# Redesigning a nanobody against a staphylococcal toxin domain

The surface this nanobody covers runs from the end of a helix, across neighbouring loops, to several strands, mixing aromatic side chains and lysines with exposed backbone. It belongs to a Bacterial toxin 50 domain-containing protein from Staphylococcus, of which the sequence shown may be a single domain. All structures and binding outcomes here are predictions, with no affinity measurements behind them.

Target: MKGKQTPSYTLLKNDELNKMLNQKFGTGRLIIENERKWKNKEIINFGQIIGKYYIDGKFIETKWGTVHYSKTGSHIIPNGKEGK

Starting nanobody: EVQLVESGGGLVQPGGSLRLSCAASGVSPNVLVSGWFRQAPGKGREFVATHIRRGGLSRTNYADSVKGRFTISRDNAGNSVYLQMNSLRAEDTAVYYCLFADPPEDPDSDEYDYWGQGTQVTVSS

Backbone model:
Amino acid sequence: MKGKQTPSYTLLKNDELNKMLNQKFGTGRLIIENERKWKNKEIINFGQIIGKYYIDGKFIETKWGTVHYSKTGSHIIPNGKEGK
Amino acid sequence: EVQLVESGGGLVQPGGSLRLSCAASGVSPNVLVSGWFRQAPGKGREFVATHIRRGGLSRTNYADSVKGRFTISRDNAGNSVYLQMNSLRAEDTAVYYCLFADPPEDPDSDEYDYWGQGTQVTVSS
Repeated sequence: MKGKQTPSYTLLKNDELNKMLNQKFGTGRLIIENERKWKNKEIINFGQIIGKYYIDGKFIETKWGTVHYSKTGSHIIPNGKEGK
Repeated sequence: EVQLVESGGGLVQPGGSLRLSCAASGVSPNVLVSGWFRQAPGKGREFVATHIRRGGLSRTNYADSVKGRFTISRDNAGNSVYLQMNSLRAEDTAVYYCLFADPPEDPDSDEYDYWGQGTQVTVSS
């Protein structure tokens, strides 16, 4: 779920996001809770600026994003290095 | 009903090889994630390798400790996953578990990670 004031945002259109996801899915780290439950997320270094994330009152460009997998579609939430 | 059957573990000397197999039944062939995790005595379960299938594409990833020695593969039907383990070391001794996981239709659901019961790999001289 994205909040109305999500601090991160992507700079890419849906077509570009799908292209980058096709290029990079499976290359990152799967988020596993309690060593048993995959949380449907993968943290990826996309190797190019994909968006900005908010920290300390500023939006900062980032190459990192968390992929949220779902049956109806996947999306990318930009974040700090290694998902921070 | 979903069933995962692991096989191929055993006792092997350092430098040896083993091939683990995990056959899944009752799982969709389009399941997104398959992989291998392991648990050594007294430790938590750790990531070994994944195979992710999405949109006709697939990719693999490995823990740093096994890169270049282990190879994950998944059959074309998608119901079996394998781990070829070469150049085995004592620190690879663990119970190895296969995983099949998919995002649920309800994004708030906790359904559907499937784990095998494990197969023992022991590397000892």

Residues are numbered sequentially along each chain, without an antibody numbering scheme. Every change is made in the binder, and each step is compared with the current lead, initially the starting nanobody.

## Step 1

Binder Arg59, in CDR2, touches target Gln23 and Phe25 and hydrogen-bonds to the backbone of Asn22 and Phe25. Asp113, in CDR3, forms a salt bridge with target Lys37 and a hydrogen bond to the Trp38 backbone. What follows from Arg59Asn + Asp113Asn?

The result is a better predicted binder and becomes the current lead. Asn59 bonds to the backbone of target Gln23 and Phe25, while Asn113 keeps the Trp38 bond without the salt bridge. Short, neutral amides may suit this exposed backbone, though neither change can be credited separately.

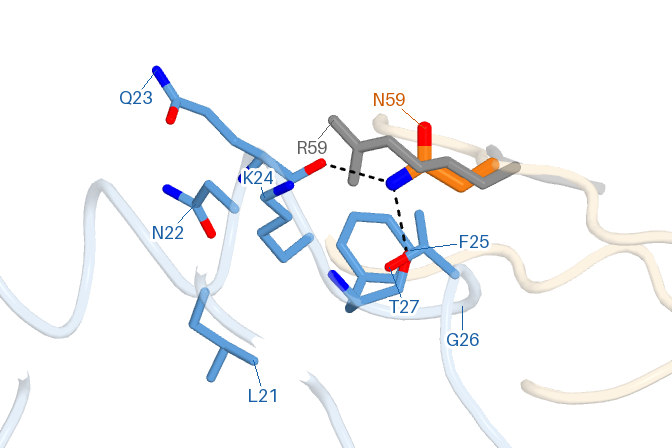
Arg59Asn near target Gln23 and Phe25, with the old side chain gray, the new one orange and target residues blue. The close-ups each come from a single predicted structure, whose polar contacts are dashed; the text goes by what most predictions agree on, which may be fewer bonds.

## Step 2

Binder Ser34, in CDR1, has no lasting contact with the target. Does Ser34Met matter?

Predicted binding stays about level, and the current lead stands. Methionine finds no consistent partner either, which probably explains the indifference.

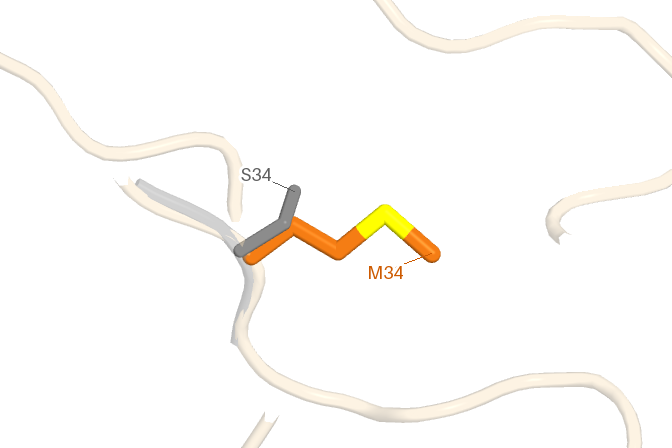
Ser34Met, with no target residue near enough to draw.

## Step 3

In CDR3, Asp102 pairs with target Lys71, while Asn113 rests against target Lys37 and Trp38 and bonds to the latter's backbone. How does Asp102Asn + Asn113Glu fare?

It gives a poorer predicted binder and is dropped. Asn102 loses the salt bridge, and Glu113 keeps the old contacts without pairing with Lys37. Either the missing bridge or the longer, charged side chain at 113 could be responsible.

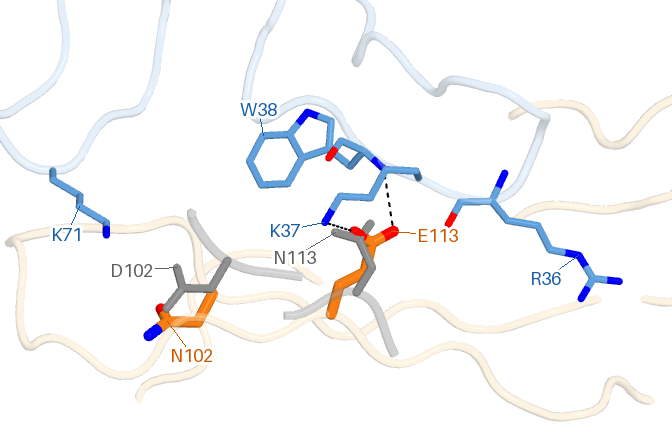
Asp102Asn + Asn113Glu beside target Lys37, Trp38 and Lys71.

## Step 4

Pro104, in CDR3, only grazes target Asn40 and Lys71. What does Pro104Glu do?

The prediction hardly moves, so proline stays. Glu104 forms a salt bridge with target Lys37, and its backbone bonds to Asn40. However, binder Asp102 loses its bridge to Lys71 and binder Leu32 leaves Trp38, so gains and losses may cancel.

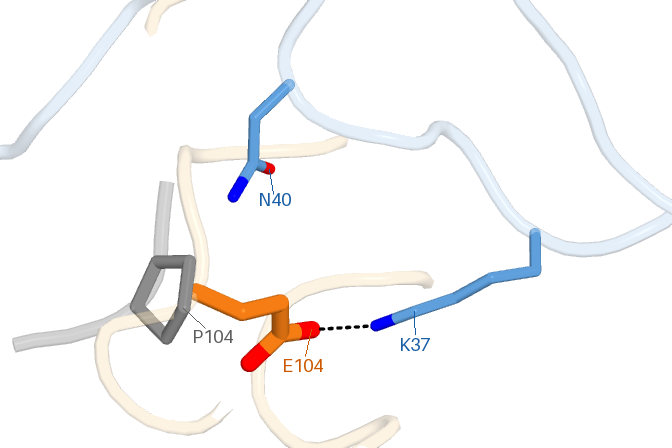
Pro104Glu with target Lys37 and Asn40.

## Step 5

Pro103, in CDR3, sits against target Trp38, Tyr69 and Ser70. What is the effect of Pro103Gly?

This variant is a poorer predicted binder and is set aside. Glycine loses Trp38 and merely brushes target Asn40, Tyr69 and Lys71. The proline ring probably supplies both a nonpolar surface for the aromatics and stiffness for the loop.

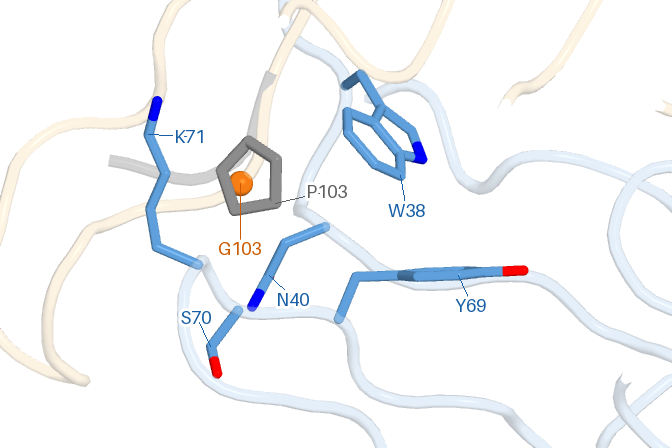
Pro103Gly among target Trp38, Asn40, Tyr69, Ser70 and Lys71.

## Step 6

Binder Asn59 touches target Phe25 and bonds to the backbone there and at Gln23. Where does Asn59Ser leave the design?

It is a comparable predicted binder, and the current lead is unchanged. Serine keeps the Phe25 bond, gives up the one to Gln23 and touches target Gly26. A small polar group that reaches the Phe25 backbone appears sufficient.

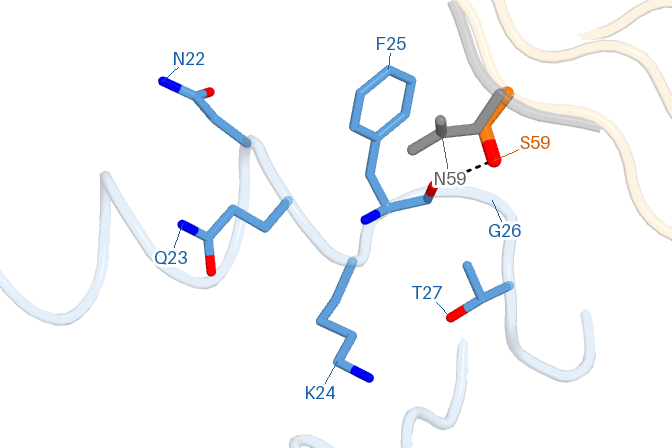
Asn59Ser beside target Gln23, Phe25 and Gly26.

## Step 7

Leu32, in CDR1, lies against target Trp38 and Tyr69, and Glu105, in CDR3, against target Lys71. What comes of Leu32Arg + Glu105Trp?

Predicted binding is much the same, and neither change is kept. Arg32 retains Tyr69 but trades Trp38 for a bond to the target's Ser70 backbone, while Trp105 touches Lys71 and Thr72. The new contacts may simply offset the lost one.

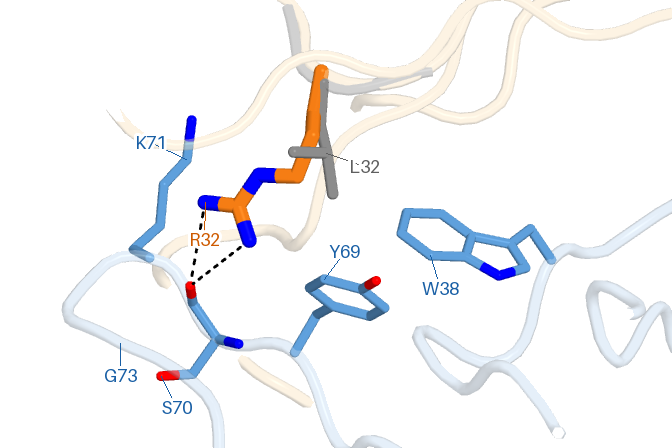
Leu32Arg near target Trp38, Tyr69 and Ser70.

## Step 8

Binder Asp102 bridges to target Lys71, and Asn113 contacts target Lys37 and Trp38. What happens with Asp102Leu + Asn113Gln?

A poorer predicted binder results, and the pair is discarded. Leu102 has no stable partner, while Gln113 keeps the Trp38 backbone bond but loses Lys37. Step 4 lost the same salt bridge at no net cost, so the longer residue at 113 is also a suspect.

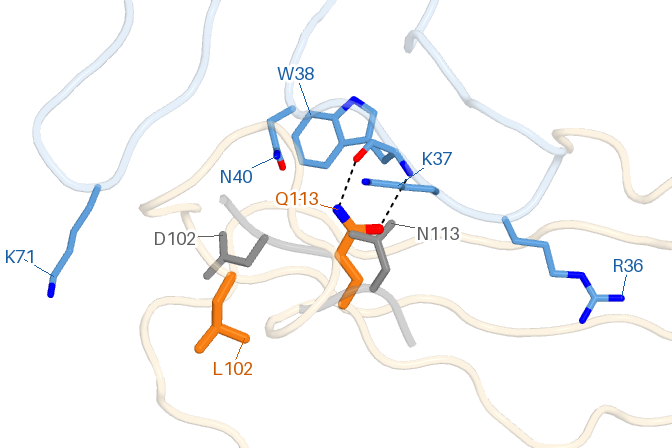
Asp102Leu + Asn113Gln with target Lys37, Trp38 and Lys71.

## Step 9

In CDR2, Leu57 leans on target Asn22 and Phe25, and Asn59 bonds to the target backbone at Gln23 and Phe25. How does the complex respond to Leu57Ile + Asn59Tyr?

The design is a far poorer predicted binder and goes no further. The nanobody shifts on the target, Ile57 loses its contacts, and Tyr59 touches only Asn22, without the backbone bonds. Binder Leu32 and Arg54 also part from target Trp38 and Leu21, respectively. The tyrosine ring may be hard to accommodate, although isoleucine could share the blame.

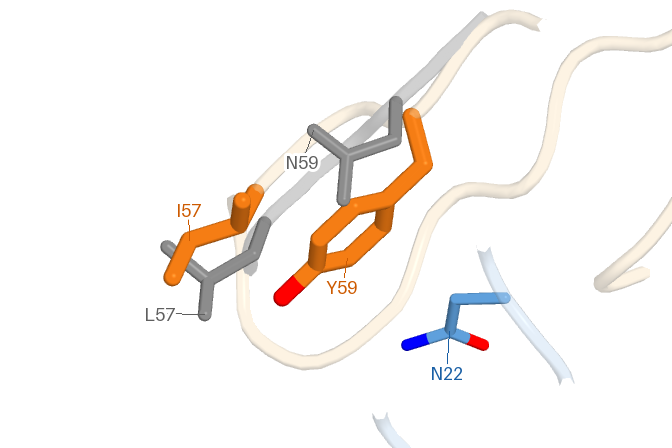
Leu57Ile + Asn59Tyr near target Asn22, with the old binder laid onto the new pose.

## Step 10

Binder Asn113 touches target Lys37 and Trp38 and bonds to the Trp38 backbone. What does Asn113Met do alone?

Methionine makes a poorer predicted binder, so asparagine remains. The new side chain reaches further, to target Ile32 and Arg36, but cannot make the hydrogen bond. Binder Trp115 also loses its bond to the target's Arg36 backbone. Along this strand, well-placed polar groups seem to matter more than contact area.

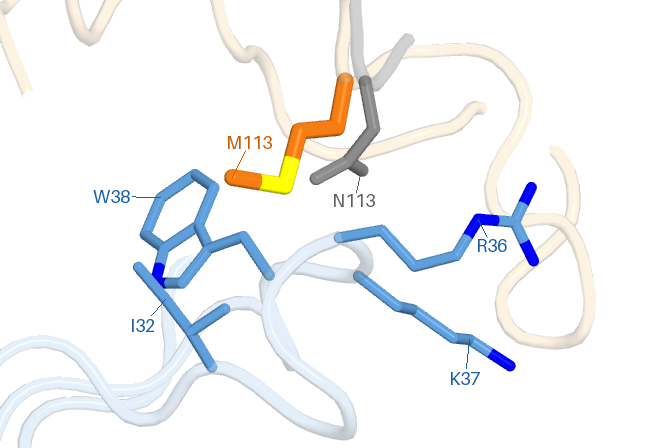
Asn113Met against target Ile32, Arg36, Lys37 and Trp38.

## Step 11

Binder Leu57 meets target Asn22 and Phe25, while Pro103 meets target Trp38, Tyr69 and Ser70. What is the outcome of Leu57Trp + Pro103Gly?

The combination is a much poorer predicted binder and is not retained. Trp57 keeps leucine's partners, and Gly103 only skims Ser70 and Lys71. The drop exceeds that of Pro103Gly alone, suggesting that tryptophan adds a cost, though its contacts do not show why.

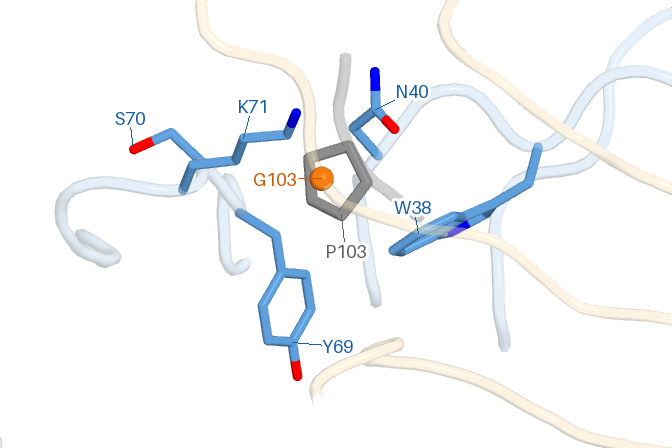
Pro103Gly near target Trp38, Tyr69, Ser70 and Lys71.

## Step 12

Arg54, in CDR2, touches target Leu21 and Phe25 and hydrogen-bonds to Asn22. Binder Pro104 has only glancing contact with target Asn40 and Lys71. What does Arg54Tyr + Pro104Gly bring?

This is a better predicted binder, and it takes over as the current lead. Tyr54 keeps Leu21 and Phe25, adds target Tyr69, Gly73 and Ser74, and hydrogen-bonds to Ser74. The backbones of binder Gly104 and Pro107 bond to target Asn40 and Lys39, respectively, while Asp102 loses its salt bridge. An aromatic ring plausibly suits this largely nonpolar patch, and glycine may let CDR3 settle, but their contributions are not separated.

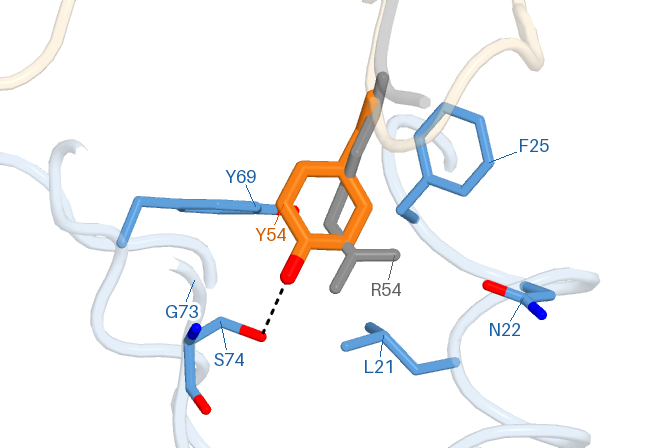
Arg54Tyr among target Leu21, Phe25, Tyr69, Gly73 and Ser74.

## Step 13

Binder Tyr54 spans the target patch from Leu21 to Ser74, and Asn59 bonds to the backbone of target Gln23 and Phe25. How does Tyr54Arg + Asn59Arg compare?

Restoring both arginines yields a poorer predicted binder, so the current lead holds. They recover their original contacts, but position 54 loses Tyr69, Gly73 and Ser74, and binder Ile52 loses target Leu30. Since Gly104 and Asn113 are still present, at least one of Tyr54 and Asn59 appears to contribute.

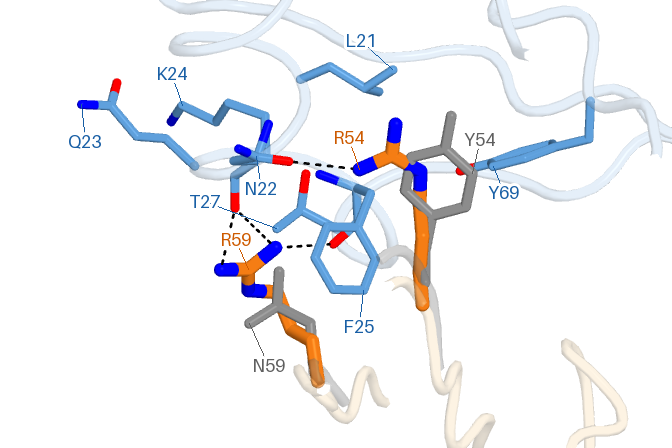
Tyr54Arg + Asn59Arg near target Leu21, Asn22, Gln23, Phe25 and Tyr69.

## Step 14

Val33, in CDR1, contacts target Leu30 and Trp38, and Tyr112, in CDR3, touches and hydrogen-bonds to target Lys71. Does Val33Ile + Tyr112His alter the prediction?

No clear difference in predicted binding emerges, and both are left behind. Ile33 keeps the same nonpolar partners, while His112 scarcely reaches Lys71. That hydrogen bond looks dispensable, unless isoleucine compensates for it.

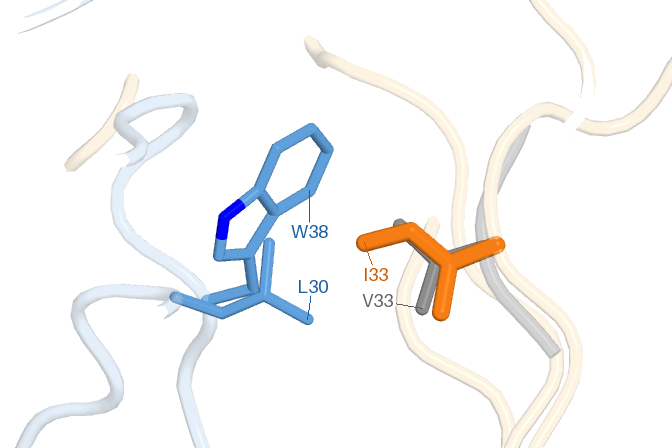
Val33Ile beside target Leu30 and Trp38.

## Step 15

In CDR3, the Gly104 backbone bonds to target Asn40, and Asp110 touches target Lys37. What results from Gly104Thr + Asp110Gln?

The variant is an equivalent predicted binder and is not adopted. Thr104 preserves the backbone bond. Gln110 loses Lys37, but binder Ser109 and Asn113 pick it up. Glutamate, glycine and threonine all make the Asn40 bond from position 104, probably because, unlike proline, they have a backbone NH.

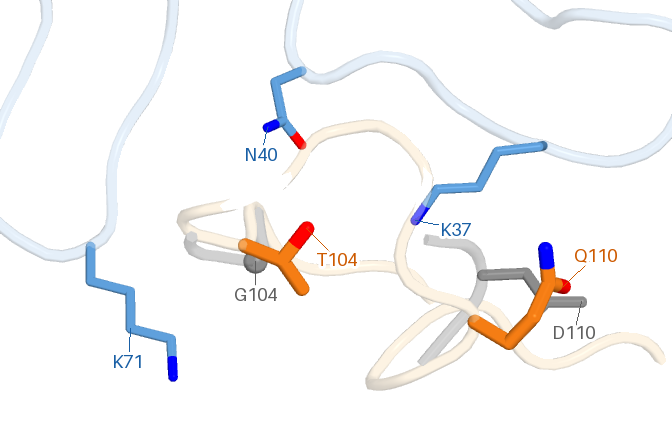
Gly104Thr + Asp110Gln with target Lys37, Asn40 and Lys71.

## Step 16

Binder Leu57 rests on target Asn22 and Phe25. What does removing its side chain with Leu57Gly do?

Predicted binding is about unchanged, and leucine is kept. Glycine makes only faint contact with Phe25, so the leucine's contacts apparently contribute little.

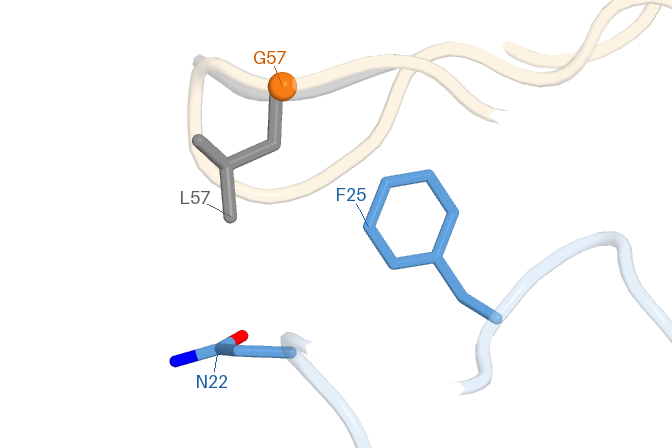
Leu57Gly beside target Asn22 and Phe25.

## Step 17

Ile52, in CDR2, nestles against target Phe25, Gly26 and Leu30. How does Ile52Leu fare?

Leucine gives a better predicted binder and is carried forward. Its partners are the same, so the contacts alone do not explain the gain. Moving the side chain's branch point outward may improve the fit.

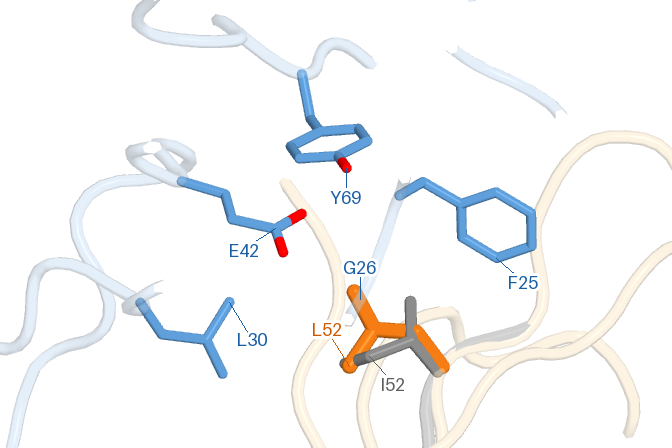
Ile52Leu with target Phe25, Gly26 and Leu30.

## The final design

The best design overall comes from step 17 and carries Ile52Leu + Arg54Tyr + Arg59Asn + Pro104Gly + Asp113Asn. It is a far better predicted binder than the starting nanobody, and its interface is modelled with confidence.

Final nanobody: EVQLVESGGGLVQPGGSLRLSCAASGVSPNVLVSGWFRQAPGKGREFVATHLRYGGLSNTNYADSVKGRFTISRDNAGNSVYLQMNSLRAEDTAVYYCLFADPGEDPDSDEYNYWGQGTQVTVSS

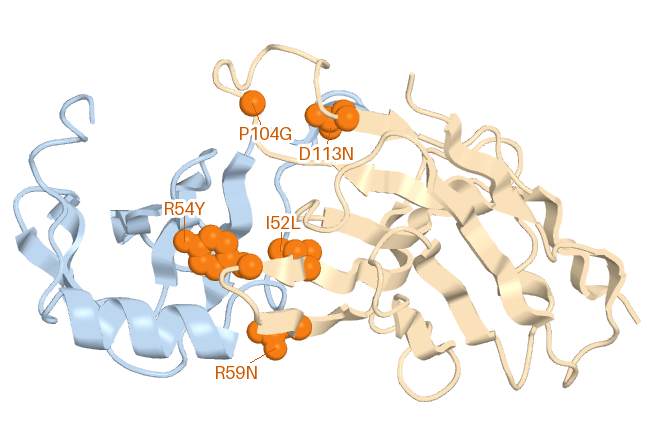
The whole final complex, with the target pale blue, the binder pale orange and side chains that differ from the start as orange spheres.

## What this target wants from a binder

Around target Phe25, the predictions favor leucine over isoleucine at binder position 52, and a small polar residue, asparagine or serine, at 59 to meet the backbone. They also favor designs with tyrosine at 54, reaching Leu21, Tyr69 and Ser74, although that change is never tested alone.

Around target Trp38 and Tyr69, they favor keeping binder Pro103, flanked in the model by Leu32, Val33 and Ala101. Binder Asn113 and Trp115 hold the target backbone at Trp38 and Arg36. Position 104 can bond to target Asn40 through its backbone, with some freedom of side chain.

The predictions argue against glycine at 103 and longer residues at 113, where only methionine is tested alone. Bulky aromatics at 57 or 59 also warrant caution, as each appears in a pair with a large predicted loss. Individual salt bridges seem negotiable: the original ones from binder positions 102 and 113 are absent from the final design, which instead pairs Asp108 with target Lys39.